# Refining a minibinder against a DUF1893 domain-containing protein

Target sequence: MNPRKNDFERAVSLLHRDGYTCVLCDRDRVLTSREHGLTPLIRLLDTNESLQDMAAADHLIGRAAALLLLAAGVKAVYGEVMSEEAHRLLSDAGLCVEYGTLVPEILNRAGTAPCPMEQAAAAVTDPAEVLPVLRKAMQELQKQ

Starting binder sequence: RSLSVEELEKMIEKIRENPDAAPGDVQYLEVLLDHVQKNPGSEEAKAKFDNSVQQRFKDYLPGQ

Here is the predicted structure of the unmutated complex.
């Protein structure tokens, strides 16, 4: 039996409803958010809510989101837009990974450079170390 | 209901200019638009695009 198939399908379906940007599901829970960027994932990990073995669907998945999802123990991931490196990281770790569109990288608003959170994640190789780095980077962007 | 290419380009430019827009919003919309253009009969592609505009980006529409 593959219990994550039903959870995965639910998360993807909900992602396309009501302006949701991020949806996580397991057998018992449905977690939704309309928040920008990495905010829902960082918030959930900061509150110590376990995301272990959940399926996640998000509008944009780059390296930063991929590392957070790996650190959280998520086992199935859908990205409407997914970067090539995010796809590789998640696939190499053995997760079920699907996407709507694969892109070379996640870009900033102007389309001129990698997204600032992607730049912050670039030096992080161990998912266990990513949350403090991304939390700090997000706080610094909010000051600007 | 349907926006012209010119209206969509104007909407995207407004998002580029708004410092409060999420970093990936333009890329996300451009990806969805490209998917619609490459799959003109796909109800799924059009629905994803239309829903995204109406639910997340309506404030950038002409005449809003």
């Amino acid at each position: 039996m593959n219990p994550r198939k039903n959870d995965f399908e639910r998360a993807v379906s909900l992602l396309h409803r009501d302006g949701y940007t991020c949806v996580l599901c397991d057998r018992d829970r449905v977690l939704t958010s309309r928040e920008h960027g990495l905010t829902p994932l960082i918030r959930l990990l900061d509150t110590n809510e376990s995301l272990q073995d959940m399926a996640a669907a998000d509008h944009l998945i780059g390296r930063a989101a991929a590392l957070l999802l790996l650190a959280a123990g998520v086992k199935a991931v859908y990205g409407e837009v997914m970067s090539e490196e995010a796809h590789r990281l998640l696939s190499d770790a053995g997760l079920c990974v699907e996407y709507g569109t694969l892109v070379p990288e996640i870009l900033n608003r102007a389309g001129t450079a990698p997204c600032p959170m992607e730049q912050a994640a670039a030096a992080v190789t161990d998912p266990a170390e990513v949350l403090p780095v991304l939390r700090k980077a997000m706080q610094e962007l909010q000051k600007q | 209901r349907s926006l012209s290419v010119e209206e969509l380009e104007k909407m995207i430019e407004k998002i580029r200019e708004n410092p409060d827009a999420a970093p990936g919003d333009v890329q996300y919309l451009e990806v969805l638009l490209d998917h619609v253009q490459k799959n003109p009969g796909s109800e799924e592609a059009k629905a994803k695009f239309d829903n995204s505009v109406q639910q997340r980006f309506k404030d950038y529409l002409p005449g809003q």

The target is a DUF1893 domain-containing protein from Candidatus Faecousia sp., and the sequence shown may be one domain of it. The binder is a helical minibinder of 64 residues.

Much of the target's site consists of loops, which supply H36, H59, E80 and the stretch from E105 to A110. Strands contribute T21, V81 and T101, while helices add H16, P116 and L141. Every structure here is a computed model, and every statement about binding is a prediction drawn from it, not a measurement.

Each variant makes one replacement in the working design, the best design so far, and is compared with it.

## 1. R to D at position 16

Binder R16, in helix 1, hydrogen-bonds to the backbone of target R109 and A110, and its own backbone also bonds to R109. What is the expected effect of aspartate on binding?

Result: It is expected to diminish binding, so the working design stays. The variant cannot be placed reliably on the target. Aspartate probably fits poorly because it is short and cannot donate hydrogen bonds to backbone carbonyls as arginine does.

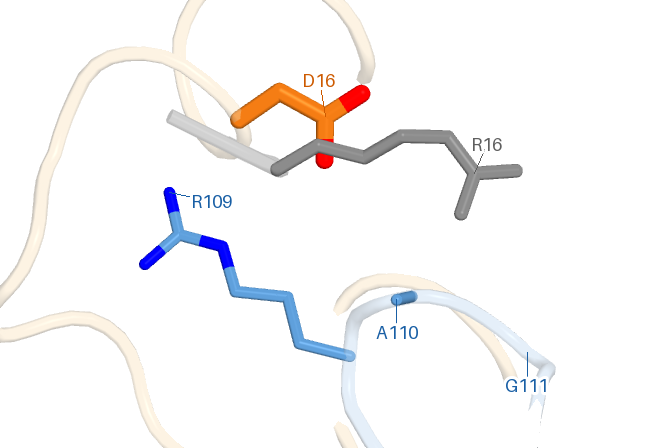
R to D at position 16 near target R109, A110 and G111, with the old side chain gray, the new one orange and target residues blue. The close-ups each come from a single predicted structure, whose polar contacts are dashed; only those that persist from model to model count as bonds in the text.

## 2. R to E at position 16

Glutamate reaches one carbon farther than aspartate from the spot where binder R16 engages target R109 and A110. Is this replacement neutral for binding?

Result: No, it is predicted to be strongly detrimental and is dropped. Again the model gives no dependable placement. Extra length apparently cannot make up for losing arginine's hydrogen-bond donors and reversing its charge.

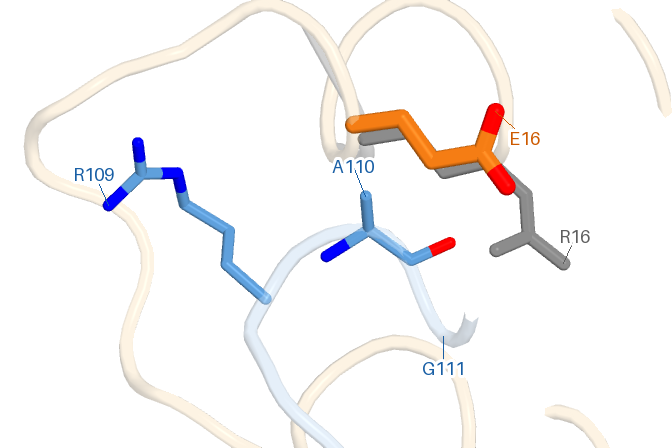
R to E at position 16, with target R109, A110 and G111.

## 3. D to E at position 25

Binder D25, in helix 2, has no consistent contact with the target. Would a glutamate variant outcompete the working design?

Result: Yes, the prediction is that it would, and it becomes the working design. E25 lies against target H36 and H59 and hydrogen-bonds to both. The charge is unchanged, so the likely benefit is reach. Elsewhere, binder R16 settles against target R109 and A110, while binder Y28 and R56 lose their hydrogen bonds to H59.

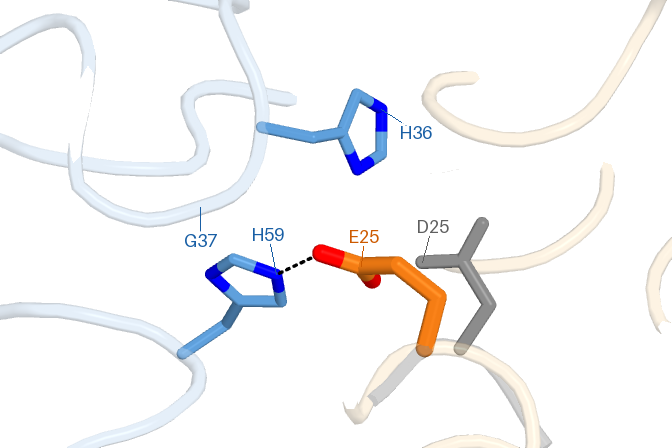
D to E at position 25, with target H36, G37 and H59.

## 4. R to A at position 56

Binder R56, in helix 3, now hydrogen-bonds to the backbone of target L15 and Y20 and rests against G19 and T21. What should trimming it to alanine do to binding?

Result: It is expected to enhance binding, and A56 is carried forward with E25. Alanine still touches target G19, and its backbone bonds to target H36. Binder Y28 regains its bond to target H59, and binder S52 engages target H16 and R17. Arginine's bonds may not have repaid the cost of confining a flexible, charged side chain here.

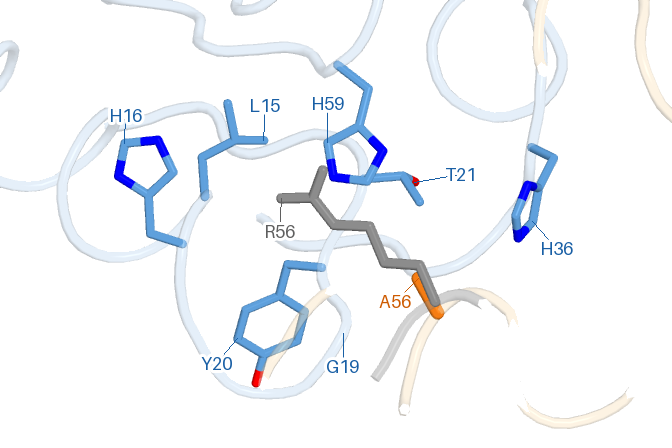
R to A at position 56, with target L15, G19, Y20, T21 and H36.

## 5. R to W at position 16

In the current working design, binder R16 holds target R109 only through a backbone hydrogen bond. Is tryptophan a neutral replacement?

Result: No, it is computed to be highly detrimental, and R16 stays. W16 leans against target R109, but the backbone bond is gone, and binder P23 loses contact with target L141. The rigid ring may sit less comfortably against this loop than arginine does.

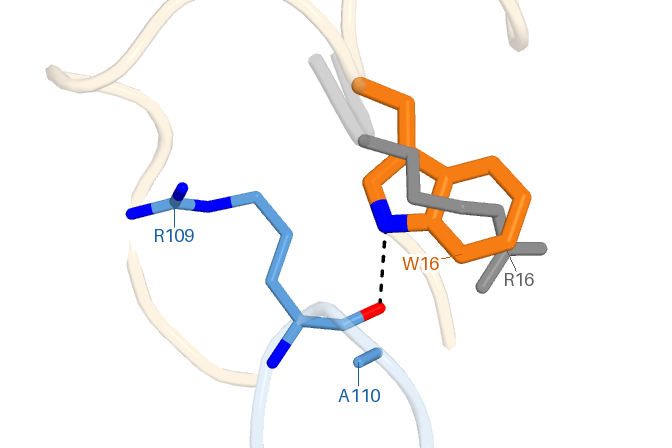
R to W at position 16, with target R109 and A110.

## 6. P to Q at position 19

Binder P19, in the loop after helix 1, only grazes target R109. Would a glutamine variant outcompete the working design?

Result: No, it is predicted to lose, so P19 remains. Q19 and the backbone of binder A21 gain hydrogen bonds to target R109, but the backbones of binder R16 and N18 lose theirs. Proline restricts backbone motion and may hold the loop in a shape worth more than the new bonds.

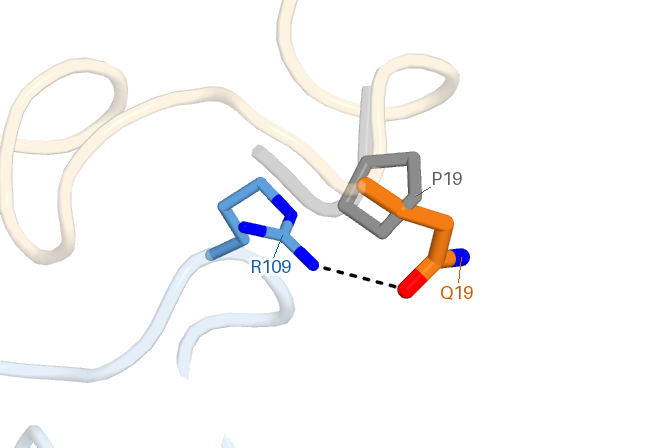
P to Q at position 19, with target R109.

## 7. Y to S at position 28

Binder Y28, in helix 2, hydrogen-bonds to target H59 and presses against H59 and E80. What effect is serine expected to have?

Result: It is expected to diminish binding greatly and is set aside. The model finds no trustworthy bound arrangement. Serine keeps a hydroxyl, but presumably lacks both the reach to bond with H59 and the contact surface of the ring.

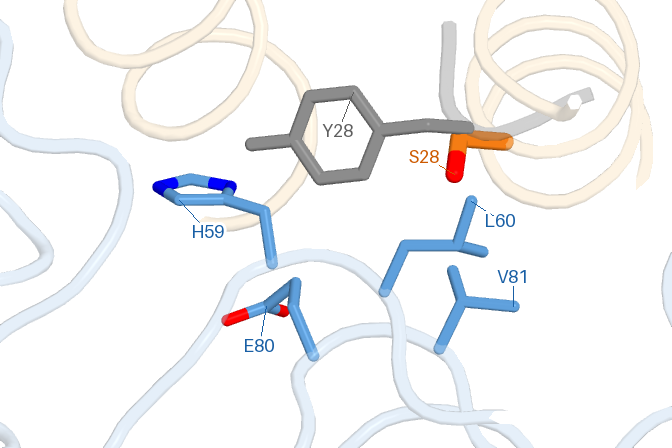
Y to S at position 28, with target H59, L60, E80 and V81.

## 8. I to W at position 15

Binder I15, in helix 1, makes only glancing contact with target R109. Is the larger tryptophan neutral for binding?

Result: No, it is modelled as detrimental, and I15 is kept. W15 engages R109 no more closely. Contacts shift elsewhere: binder S52 lets go of target H16 and R17, while binder G24, K48 and N51 gain interactions. The cause is unclear, though the added bulk may disturb the binder's own packing.

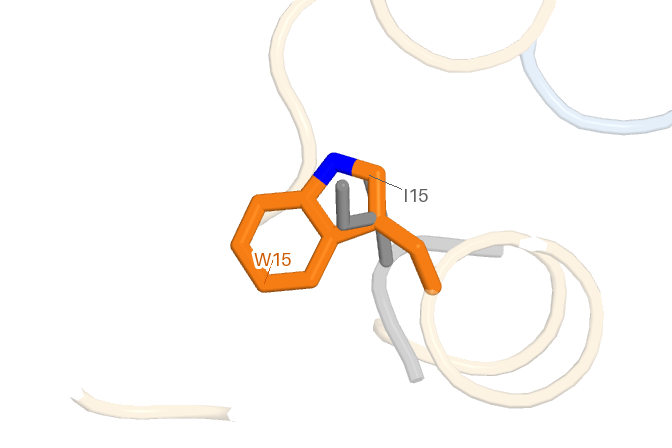
I to W at position 15, with no target residue close enough to be drawn.

## 9. K to Q at position 48

Binder K48, in helix 3, just brushes target H16. Would an uncharged glutamine here outcompete the working design?

Result: Plausibly not; the two are predicted to be evenly matched, and K48 stays. Q48 only skims target H16 and R17, which suggests that the positive charge contributes little in this design.

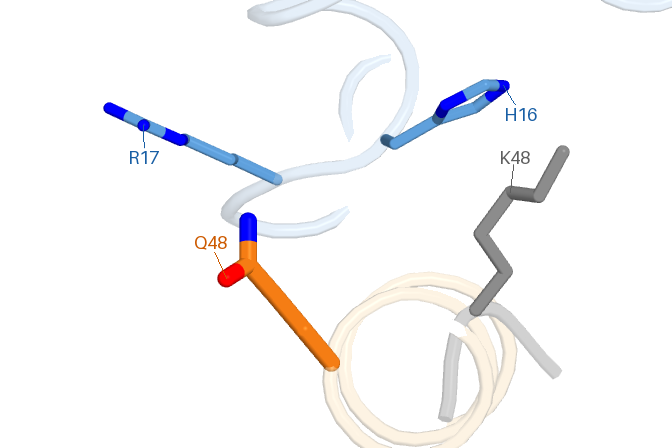
K to Q at position 48, with the old binder laid onto the new pose beside target H16 and R17.

## 10. L to P at position 32

Binder L32, in helix 2, touches target E80 in the starting design but has no persistent target contact now. How is proline expected to affect binding?

Result: It is expected to diminish binding sharply and is discarded. P32 makes no lasting contact either, so the effect is probably indirect. Leucine may support the helix that presents binder E25, Q27 and Y28, whereas proline offers less nonpolar bulk and interrupts helical hydrogen bonding.

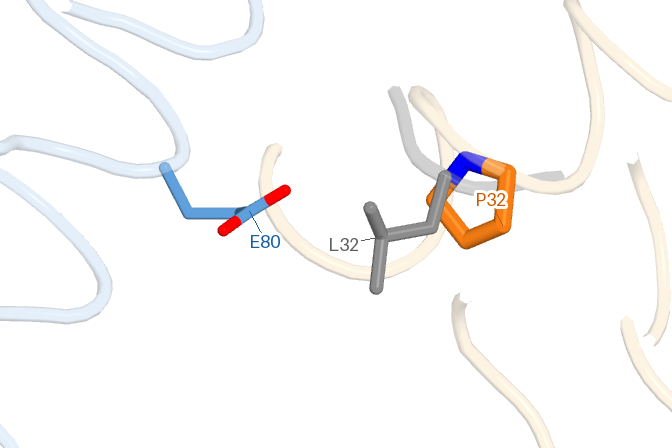
L to P at position 32, with target E80.

## 11. R to Y at position 16

Binder R16 still has its backbone hydrogen bond to target R109. Is tyrosine, a ring with a polar tip, a neutral replacement?

Result: No, it is predicted to be very detrimental, and the working design is unchanged. Y16 keeps the backbone bond and lies against target R109 and A110, although binder S52 loses its hold on target H16 and R17. The local contacts do not explain so large a decline; arginine's charge or hydrogen-bonding tip may matter more than they reveal.

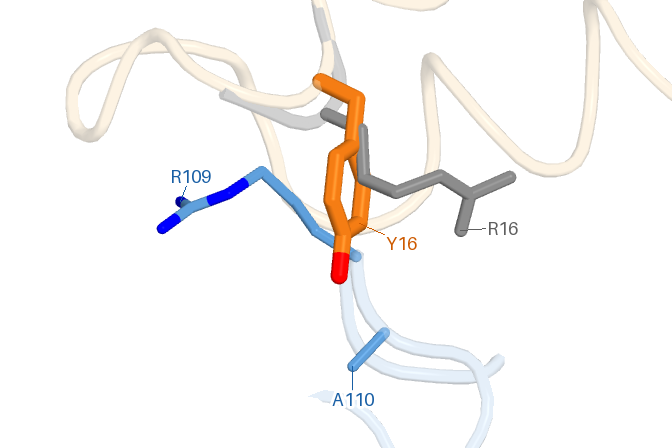
R to Y at position 16, with target R109 and A110.

## 12. L to N at position 32

Asparagine is polar and somewhat smaller than binder L32, which has no regular partner on the target. Would this variant outcompete the working design?

Result: No, it is predicted to lose by a wide margin, so L32 stays. N32 finds no regular partner either. Like proline, asparagine favors helices less than leucine and is less hydrophobic, which supports the inference that L32 steadies the binder's fold.

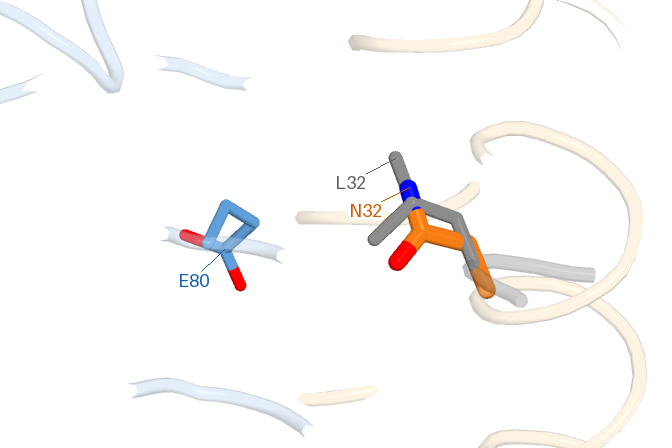
L to N at position 32, with target E80.

## 13. A to Y at position 56

Binder A56 touches target G19 and bonds through its backbone to target H36. What is the expected effect of tyrosine?

Result: It is expected to enhance binding, and Y56 joins E25 in the working design. The ring rests against target H36 and H59, with a hydrogen bond to H59. Binder G24 gains a backbone bond to target L107 and binder K48 a salt bridge to target E80, while binder S52 releases target H16 and R17. Alanine's earlier advantage therefore probably comes from removing arginine rather than from being small: there is room for an uncharged ring that suits the histidines.

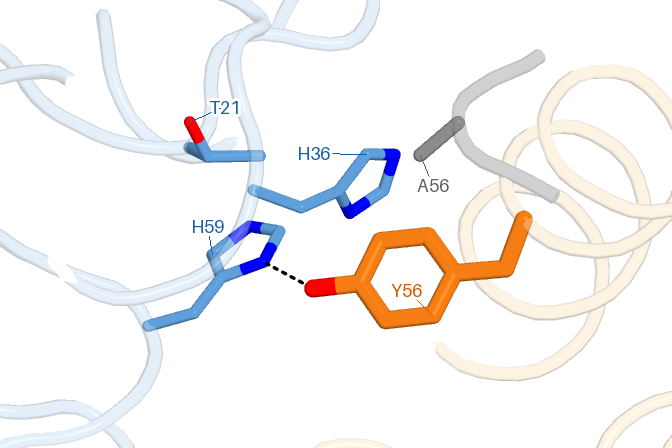
A to Y at position 56, with the old binder laid onto the new pose beside target T21, H36 and H59.

## 14. R to K at position 16

Binder R16 now lies along target R109, bonding to that residue's backbone as well as through its own. Is lysine, which keeps the positive charge, a neutral replacement?

Result: No, it is computed to be severely detrimental, and R16 is retained. K16 keeps only the bond made by its own backbone. Charge alone seems insufficient, and arginine's flat guanidinium group probably offers a bonding geometry that lysine's amine cannot match.

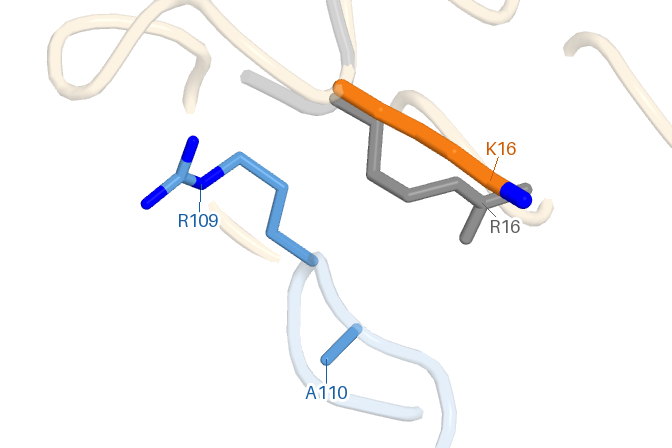
R to K at position 16, with target R109 and A110.

## 15. D to E at position 59

Binder D59, in helix 3, sits against target H36 and hydrogen-bonds to it. Would a glutamate variant outcompete the working design?

Result: No, it is predicted to fall far behind, so D59 remains. E59 keeps the hydrogen bond but loses the close fit against H36. Aspartate already reaches its partner, so an extra carbon may only add slack, though this small change in contacts hardly accounts for the size of the drop.

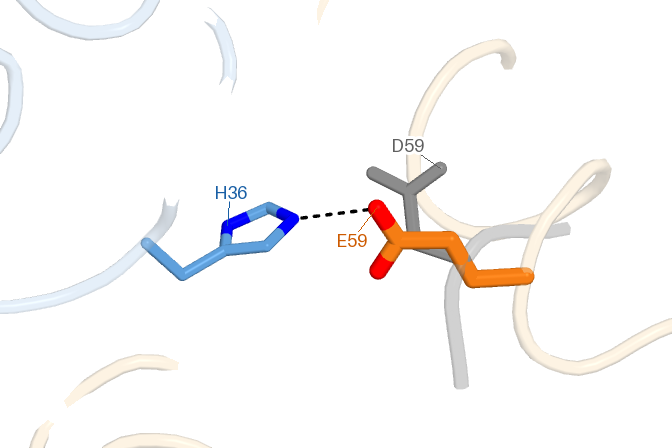
D to E at position 59, with target H36.

## 16. A to I at position 21

Binder A21, in the loop before helix 2, has only faint contact with target R109. What is isoleucine expected to do to binding?

Result: It is expected to diminish binding greatly and is not adopted. I21 makes fuller contact with R109, but the arrangement around target H59 changes: binder E25 engages it, while binder Y28 loses its hydrogen bond and Y56 its close contact. The branched side chain may reshape the loop and shift how the helices sit.

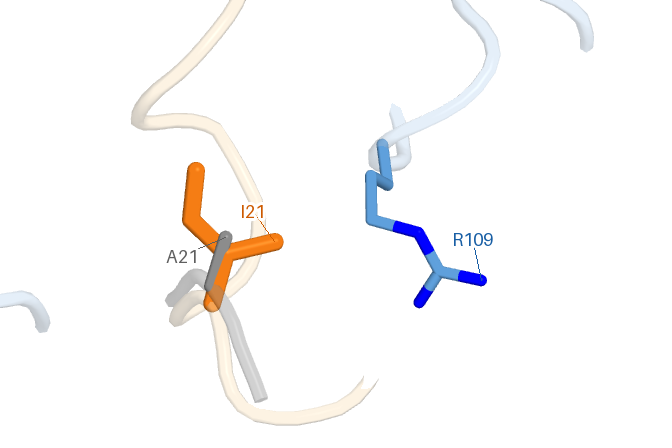
A to I at position 21, with target R109.

## The final design

The best design overall carries D to E at position 25 and R to Y at position 56, the latter reached by way of alanine. It is predicted to bind far better than the starting design, and its interface is modelled with confidence.

Final binder sequence: RSLSVEELEKMIEKIRENPDAAPGEVQYLEVLLDHVQKNPGSEEAKAKFDNSVQQYFKDYLPGQ

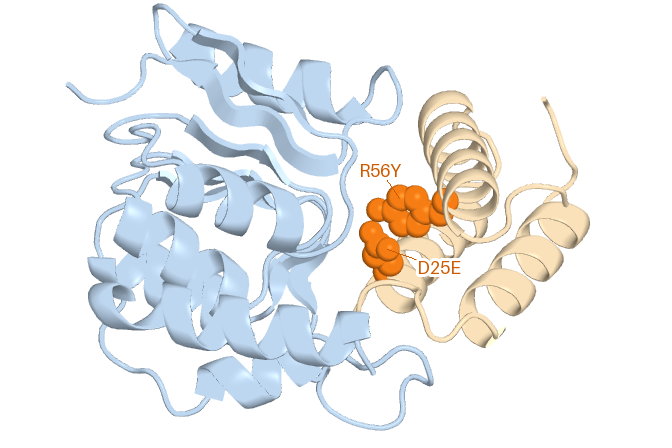
The whole final complex, with the target pale blue, the binder pale orange and the side chains that differ from the start as orange spheres.

## What this target wants from a binder

Around target H36 and H59, the predictions favor tyrosines and acidic side chains of suitable length. Binder Y28 and Y56 supply ring contact and hydrogen bonds to H59, while binder A22, E25, Y56, D59 and Y60 gather around H36. The longer glutamate is preferred at position 25, and the shorter aspartate at position 59.

Along the target loop from E105 to A110, they favor arginine at binder position 16, followed by a loop that keeps P19 and the small A21. Binder N18, G24 and Q27 add hydrogen bonds to this stretch. Binder P23 provides nonpolar contact with target C115, P116 and L141, as binder V31 does with target V81 and T101. No variant tests these supporting residues.

The predictions argue against acids, bulky rings or lysine at binder position 16, serine at 28, arginine at 56, and added bulk at 15 or 21. They also favor leucine over poor helix formers at position 32, despite its lack of consistent target contact, whereas position 48 tolerates glutamine in the design where it is tried. Throughout, a new contact has to be weighed against what the replacement disturbs elsewhere.